# Mutating a nanobody against Arabidopsis SUV3

The target was the mitochondrial DExH-box ATP-dependent RNA helicase DExH16 (SUV3) from Arabidopsis thaliana.

Target sequence: LVEDILKVTGDDVEVHTYERLSPLVPLKVPVSSVSSIKTGDCLVTFSRKDIYAYKKTIERAGKHLCSVVYGSLPPETRTAQATRFNDETNDFDVLVASDAIGMGLNLNISRIIFSTLQKYDGSETRDLTVSEIKQIAGRAGRFQSKFPIGEVTCLHKEDLPLLHSSLKSPSPILERAGLFPTFDLLS

Starting nanobody, numbered sequentially along the chain: DVQLVESGGGLVQPGGSLRLSCAASGRTFSEYDVGWFRQAPGKEREFIGAISWSGYDTYYAVSEKGRFTISRDNSKNTLYLQMNSLRPEDTAVYYCAAGEYPDYLDFEYDYWGQGTLVTVSS

In silico complex, binder last:
């Protein structure tokens, strides 16, 4: 799977007119332990309760402090949280966030970690779509940023097959061209 | 297994200030998120604000922003509430609360103090 994504990562692929200008590396091992959390990680979850529970769990291990971002945060607060995460001079070097991380924020994320590949959509708990997984994972790594190479993995090894197969699936709009669109595909 | 005891309540005139303390017994106070609540006679208990276990994050109810300041001193196992510009409507029993994993928006705290009465009256 990593091989399939990276087979076009010869030096000349990264400078073509691709929507994603930096590589995204799907990792083969999960982050199963808080001790494996590192600077620049963004742990993605889909409820406020889980955001605060993960934040506390990570912070109590004593090596990182966490900023938080989710959709119902006031915009000024989201901006302050993002600024704190991007600031290299403090210990707030891990982010715990919902899928709202794409909402106009500049976030220097090194590695996306999915806590789950399911979300409650207002009526049922369902798997994330391929598009949702790609959009969230694509927030890791940015050309001309602190973390030019993005990594992505899961907390649980059971989720890795779906993550990897989703990243392998072609997206006609995102495939090596143009702006990074956000839209719903009707299945 | 933490016990919480509030102190510092009393009678104060409008416009005055009070500092409430919440003393915690237990070696694990530094592991808890803690908050202040109040309950006026005949009303529902109301969230005032909270401070994270590390002290780095503070949260305030919108109505109290600017008048009240929450702080903690983990070396003394104590939570504080500084209240300024007090008004008669601040009259209430004030409670401190502690939780290991509270969702502060849902007010799911595990341990509660017995309360200290604050009366604001001329």
């Amino acid at each position: 799977l990593v091989e399939d994504i990276l087979k076009v990562t010869g030096d000349d692929v990264e400078v073509h007119t691709y929507e994603r200008l930096s590589p995204l590396v799907p990792l083969k091992v999960p982050v199963s332990s808080v001790s494996s959390i590192k600077t620049g990680d963004c742990l993605v979850t889909f409820s406020r309760k889980d955001i605060y529970a993960y934040k506390k769990t990570i912070e109590r291990a004593g090596k990182h402090l966490c900023s938080v971002v989710y959709g119902s945060l006031p915009p000024e607060t989201r901006t302050a949280q993002a600024t704190r995460f991007n600031d290299e001079t403090n210990d707030f070097d891990v982010l715990v966030a919902s899928d709202a991380i794409g909402m106009g924020l500049n976030l220097n994320i090194s590695r996306i970690i999915f806590s789950t590949l399911q979300k409650y959509d207002g009526s049922e708990t369902r798997d994330l779509t391929v598009s949702e997984i790609k959009q969230i994972a694509g927030r890791a790594g940015r050309f001309q940023s602190k973390f030019p190479i993005g990594e992505v993995t899961c907390l649980h090894k059971e989720d890795l097959p779906l993550l990897h197969s989703s990243l392998k699936s072609p997206s006609p709009i995102l495939e090596r061209a143009g702006l990074f669109p956000t839209f719903d595909l009707l299945s | 297994d933490v016990q919480l005891v509030e102190s510092g309540g009393g009678l104060v005139q409008p416009g005055g200030s009070l500092r409430l303390s919440c003393a915690a017994s237990g070696r694990t106070f530094s592991e808890y998120d803690v908050g202040w609540f109040r309950q006026a006679p005949g009303k529902e208990r109301e969230f005032i604000g909270a401070i994270s276990w590390s002290g780095y994050d503070t949260y305030y109810a919108v109505s109290e922003k600017g008048r009240f300041t929450i702080s903690r001193d983990n070396s003394k196992n104590t939570l504080y509430l500084q209240m300024n510009s007090l008004r008669p409507e601040d009259t209430a029993v004030y409670y401190c609360a502690a939780g290991e994993y509270p969702d502060y928006l849902d007010f799911e705290y595990d341990y509660w103090g017995q309360g200290t009465l604050v009366t604001v009256s001329s």

All structures and effects described here were computed predictions, not measurements.

1. The first variant combined Arg27Phe in CDR1, Tyr56His and Tyr59Trp in CDR2, and Pro102Ser in CDR3, and was predicted to bind more tightly than the starting nanobody, which could not be placed reliably on the target. His56 now rested on target Leu65, Trp59 grazed target Tyr52 and Lys55, and Ser102 just reached the same tyrosine. Phe27 had no consistent partner. No single mutation could be credited, and all four went into the working design.

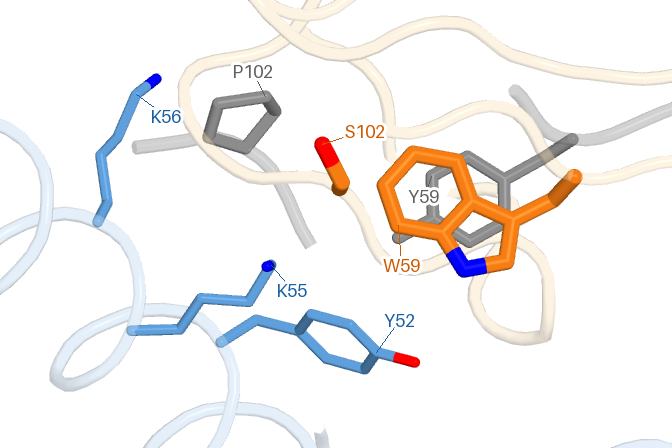
Tyr59Trp and Pro102Ser near target Tyr52, Lys55 and Lys56, with old side chains gray, new ones orange and target residues blue. Dashes in these pictures mark polar contacts in a single prediction; only those that persist from model to model count as bonds in the text.

2. With Trp53His in CDR2 and Tyr101Glu, Asp103Gln and Asp106Gln in CDR3, predicted binding became far weaker. In the working design, Trp53 lay against target Lys56, Glu59 and Arg60, while Asp103 formed a salt bridge with target Arg48 and leaned on target Tyr52. Binder Tyr101 and Asp106 made only glancing contacts. The variant had no dependable binding mode, plausibly because it gave up the broad indole ring or the charge pair, and it was dropped.

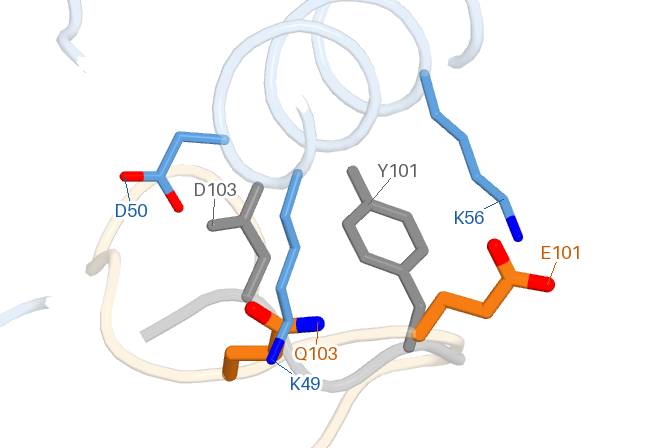
Asp103Gln and Tyr101Glu near target Lys49, Asp50 and Lys56, with the old binder superimposed on the new pose.

3. Pairing His56Ile in CDR2 with Gly99Asp in CDR3 gave a variant predicted to bind far more weakly. His56 had contacted target Leu65 and Gly99 had skimmed target Lys56, but afterwards the nanobody's placement was uncertain. A branched isoleucine may have fitted poorly, or CDR3 may have needed glycine's flexibility. Neither mutation was kept.

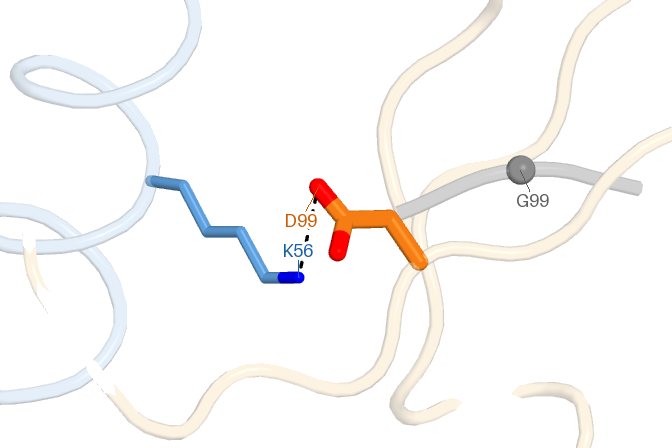
Gly99Asp beside target Lys56.

4. Ser30Asp in CDR1 came with Tyr104Phe, Glu108Gln and Tyr109Ser in CDR3, and the nanobody was predicted to bind far more tightly. Where Tyr104 had only brushed target Tyr52, Phe104 made a backbone hydrogen bond to it and nestled against both it and target Val68. The other mutated positions had no lasting contacts before or after. Elsewhere, binder Asp33 lost its salt bridge to target Lys56, and binder Asp57 left target Phe92. Better seating of the ring may have helped, although its contribution was not isolated. This became the working design.

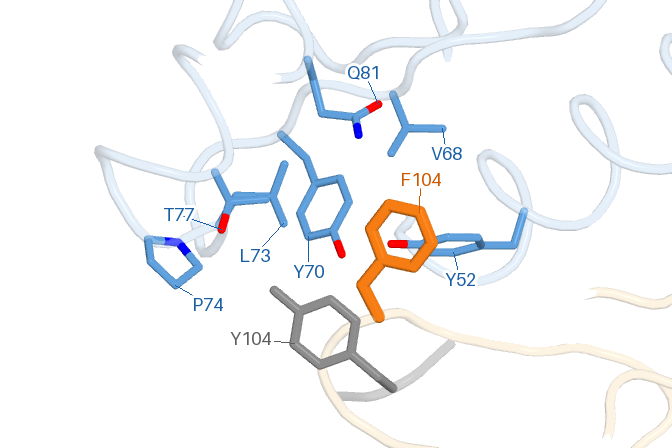
Tyr104Phe among target residues including Tyr52, Val68, Leu73 and Gln81.

5. Restoring the CDR3 proline with Ser102Pro left predicted binding about the same. Proline sat more fully against target Tyr52 than serine had, and the pose shifted, bringing binder Trp59 and Tyr101 onto that ring too. Binder Asp103 left the ring and switched its salt bridge from target Arg48 to Lys49. The gains and losses apparently cancelled, and Ser102 stayed.

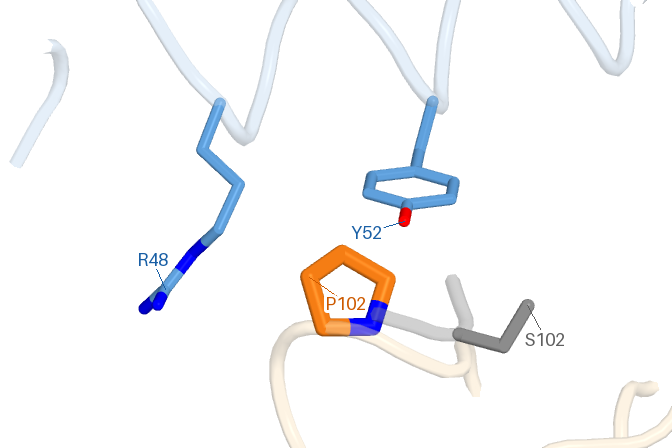
Ser102Pro with target Arg48 and Tyr52.

6. A variant carrying Asp30Ser, His56Tyr and Gln108Glu, one in each CDR, was predicted to bind about as tightly as the working design. Tyrosine lay on target Leu65 as histidine had, suggesting that either flat ring suited this hydrophobic spot. Binder positions 30 and 108 still made no stable contact. The working design was unchanged.

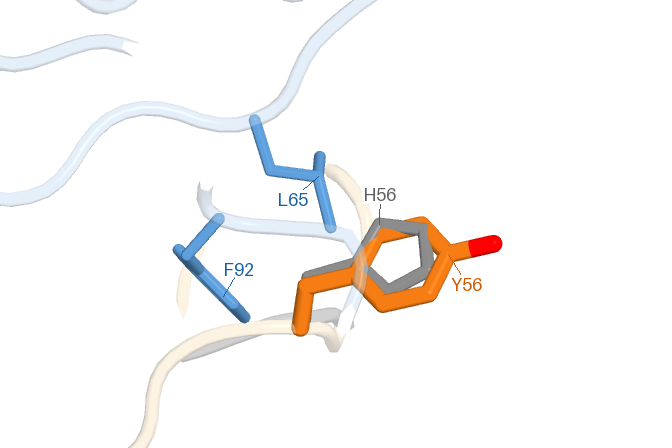
His56Tyr next to target Leu65 and Phe92.

7. On its own, His56Arg in CDR2 weakened predicted binding. The arginine kept the contact with target Leu65 and added a salt bridge to target Asp91, and binder Phe104 reached target Gln81. However, binder Glu31 lost its backbone hydrogen bond to target Lys56. That loss, or the cost of ordering a long charged side chain, may have outweighed the new ion pair in this background. The variant was set aside.

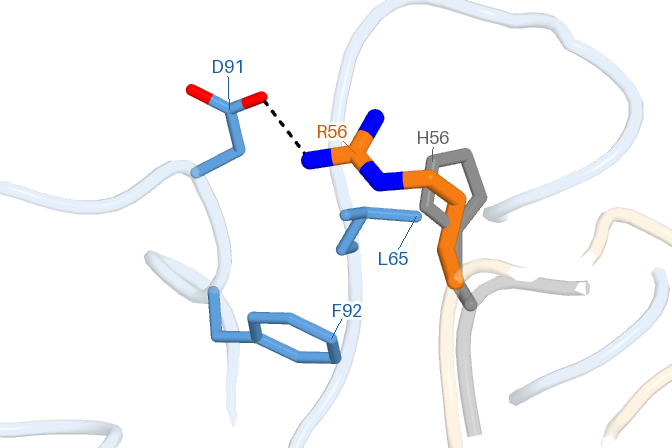
His56Arg with target Leu65, Asp91 and Phe92.

8. With Asp30Ser alone in CDR1, the nanobody was predicted to bind far more weakly. It no longer had a well-defined position on the target, even though Asp30 had made no persistent contact. The contacts did not explain this, and the same mutation had been tolerated in variant 6, so its effect seemed to depend on the surrounding sequence. Asp30 was retained.

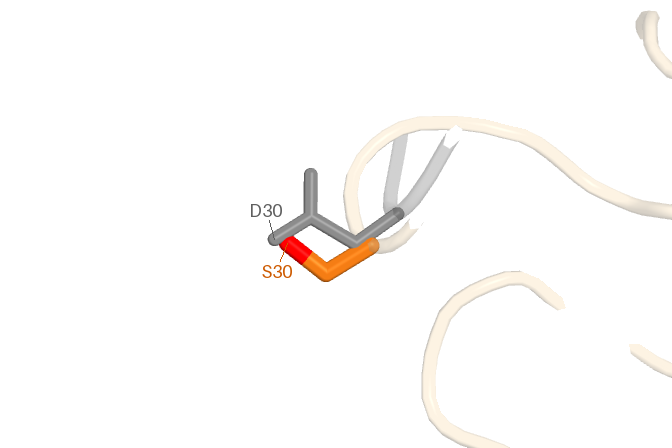
Asp30Ser, with no target residue near enough to draw.

9. Ser54His and His56Arg in CDR2, together with Phe104Tyr in CDR3, tightened predicted binding. Ser54 had lacked a partner, whereas His54 hydrogen-bonded to target Glu59 and packed against it and target Leu65. Arg56 kept the leucine contact, extended to target Phe92 and paired with target Asp91. Tyr104 preserved the phenylalanine's contacts, added target Leu73 and Gln81, and hydrogen-bonded to target Arg84, presumably through its hydroxyl. Binder Trp53 came away from target Lys56, but binder Asp57 also escaped the like charge of target Glu59. Since arginine alone had been unfavorable, the gain probably required one or both accompanying mutations. All three entered the working design.

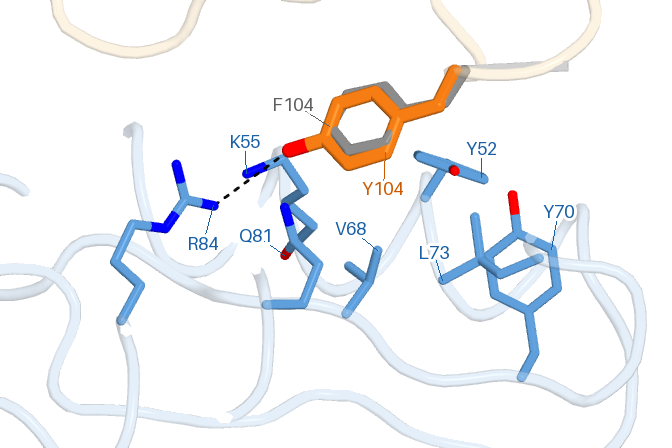
Phe104Tyr among target residues including Tyr52, Val68, Leu73, Gln81 and Arg84.

10. The CDR2 variant Ser52Glu was predicted to bind more weakly, though with some doubt. Serine had not engaged the target. Glutamate formed a salt bridge with target Lys55 but also approached target Glu59, so repulsion may have offset the attraction. Packing was also lost between binder Asp103 and target Arg48, and between binder Tyr104 and target Tyr52. The working design kept its serine.

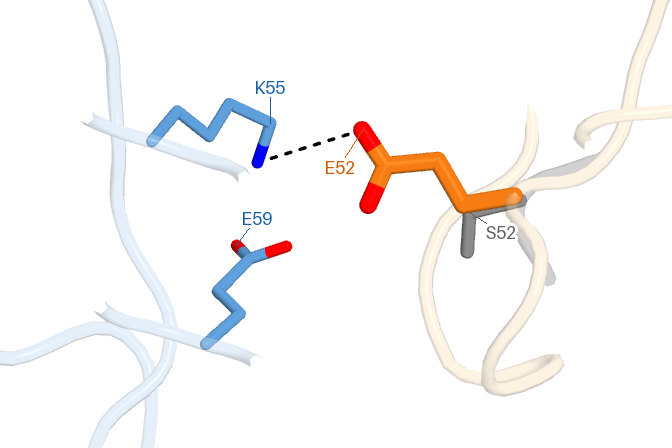
Ser52Glu near target Lys55 and Glu59.

11. Predicted binding weakened when His54Ser in CDR2 was combined with Tyr104Phe and Gln108Glu in CDR3. Serine gave up histidine's contacts with target Glu59 and Leu65, and binder Asp57 again sat near that glutamate. Phe104 held on to target Tyr52 and Val68 but lost target Leu73, Gln81 and the hydrogen bond to Arg84. Binder Trp53 regained target Lys56, binder Asp103 stopped packing against target Arg48, and position 108 remained unengaged. The missing hydrogen bonds were a likely cause, and the variant was not kept.

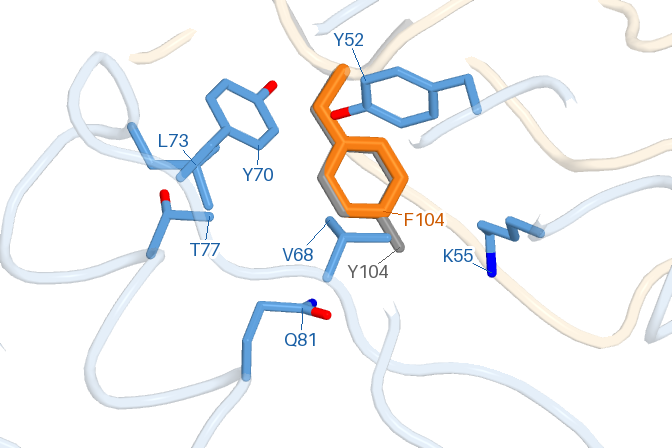
Tyr104Phe with target residues including Tyr52, Val68, Leu73 and Gln81.

12. Ser52Tyr and His54Ser, both in CDR2, made little difference to predicted binding. The histidine's contacts disappeared again, binder Asp57 neared target Glu59, and binder Leu105 slipped off target Ser72. The new tyrosine, however, reached target Lys55 and packed against it without adding a charge. It may have compensated, or His54 may have mattered less while Tyr104 was present. Neither mutation was carried forward.

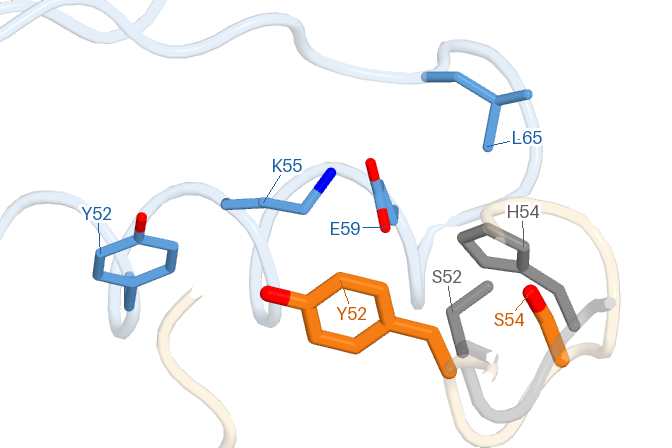
His54Ser and Ser52Tyr with target Tyr52, Lys55, Glu59 and Leu65.

13. A nanobody with His54Tyr in CDR2 and Gln108Glu in CDR3 was predicted to bind more weakly. Tyr54 still lay against target Glu59 and Leu65 and added target Phe92, but its hydrogen bond went to target Lys55 instead of the glutamate. Binder Arg56 lost its packing against target Leu65, as did binder Asp103 against target Arg48. The larger ring may have crowded its neighbor, although an indirect effect of Glu108, which had no regular contact, could not be excluded. The working design stood.

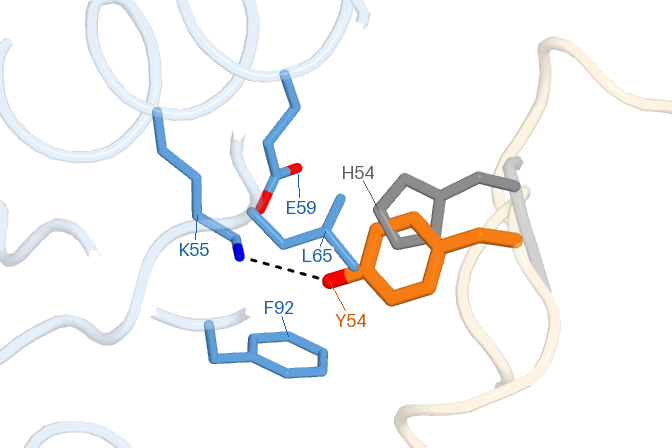
His54Tyr with target Lys55, Glu59, Leu65 and Phe92.

14. After Ser52Thr in CDR2, predicted binding was essentially unchanged. Neither small hydroxyl side chain held a contact with the target, so the extra methyl group apparently had little to act on. Serine was retained.

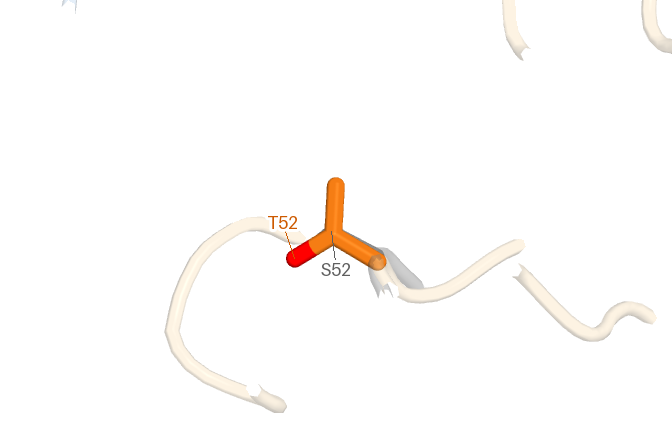
Ser52Thr, with no target residue within drawing distance.

The best design overall was variant 9, which was predicted to bind far more tightly than the starting nanobody and had a confidently modelled interface. Its net mutations were Arg27Phe, Ser30Asp, Ser54His, Tyr56Arg, Tyr59Trp, Pro102Ser, Glu108Gln and Tyr109Ser, with position 104 back at its original tyrosine.

Final sequence: DVQLVESGGGLVQPGGSLRLSCAASGFTFDEYDVGWFRQAPGKEREFIGAISWHGRDTWYAVSEKGRFTISRDNSKNTLYLQMNSLRPEDTAVYYCAAGEYSDYLDFQSDYWGQGTLVTVSS

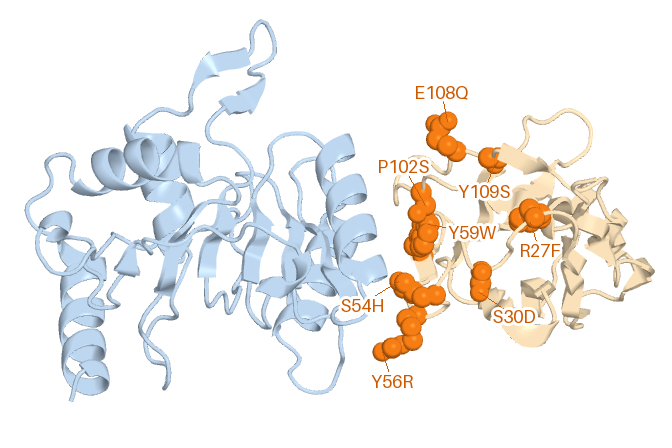
The final complex, with the target pale blue, the binder pale orange and side chains that differ from the start as orange spheres.

The predictions favored an interface carried mainly by CDR2 and CDR3. In CDR3, this meant an aromatic ring at position 104 against target Tyr52 and Val68, in the final setting a tyrosine able to reach target Arg84. It was flanked by an acid at 103 for target Arg48 and a leucine at 105 against target Tyr70 and Pro74. In CDR2, the favored arrangement had a broad aromatic at 53 over target Glu59 and Arg60, a compact hydrogen-bonding ring at 54, and an acid at 57 paired with target Lys55 and Arg84. Binder position 56 covered target Leu65 with a ring or an arginine, the latter favored only when it arrived with His54 and Tyr104. Backbone hydrogen bonds joined binder Glu31 and Glu100 to target Arg60 and Lys56, respectively.

The predictions argued against the mutation sets that removed binder Trp53 and Asp103 or introduced Ile56 and Asp99, against Tyr54 with Glu108, and probably against an acid at binder position 52. They also favored keeping binder Asp30 despite its lack of contacts, and a new salt bridge was not enough by itself to tighten predicted binding.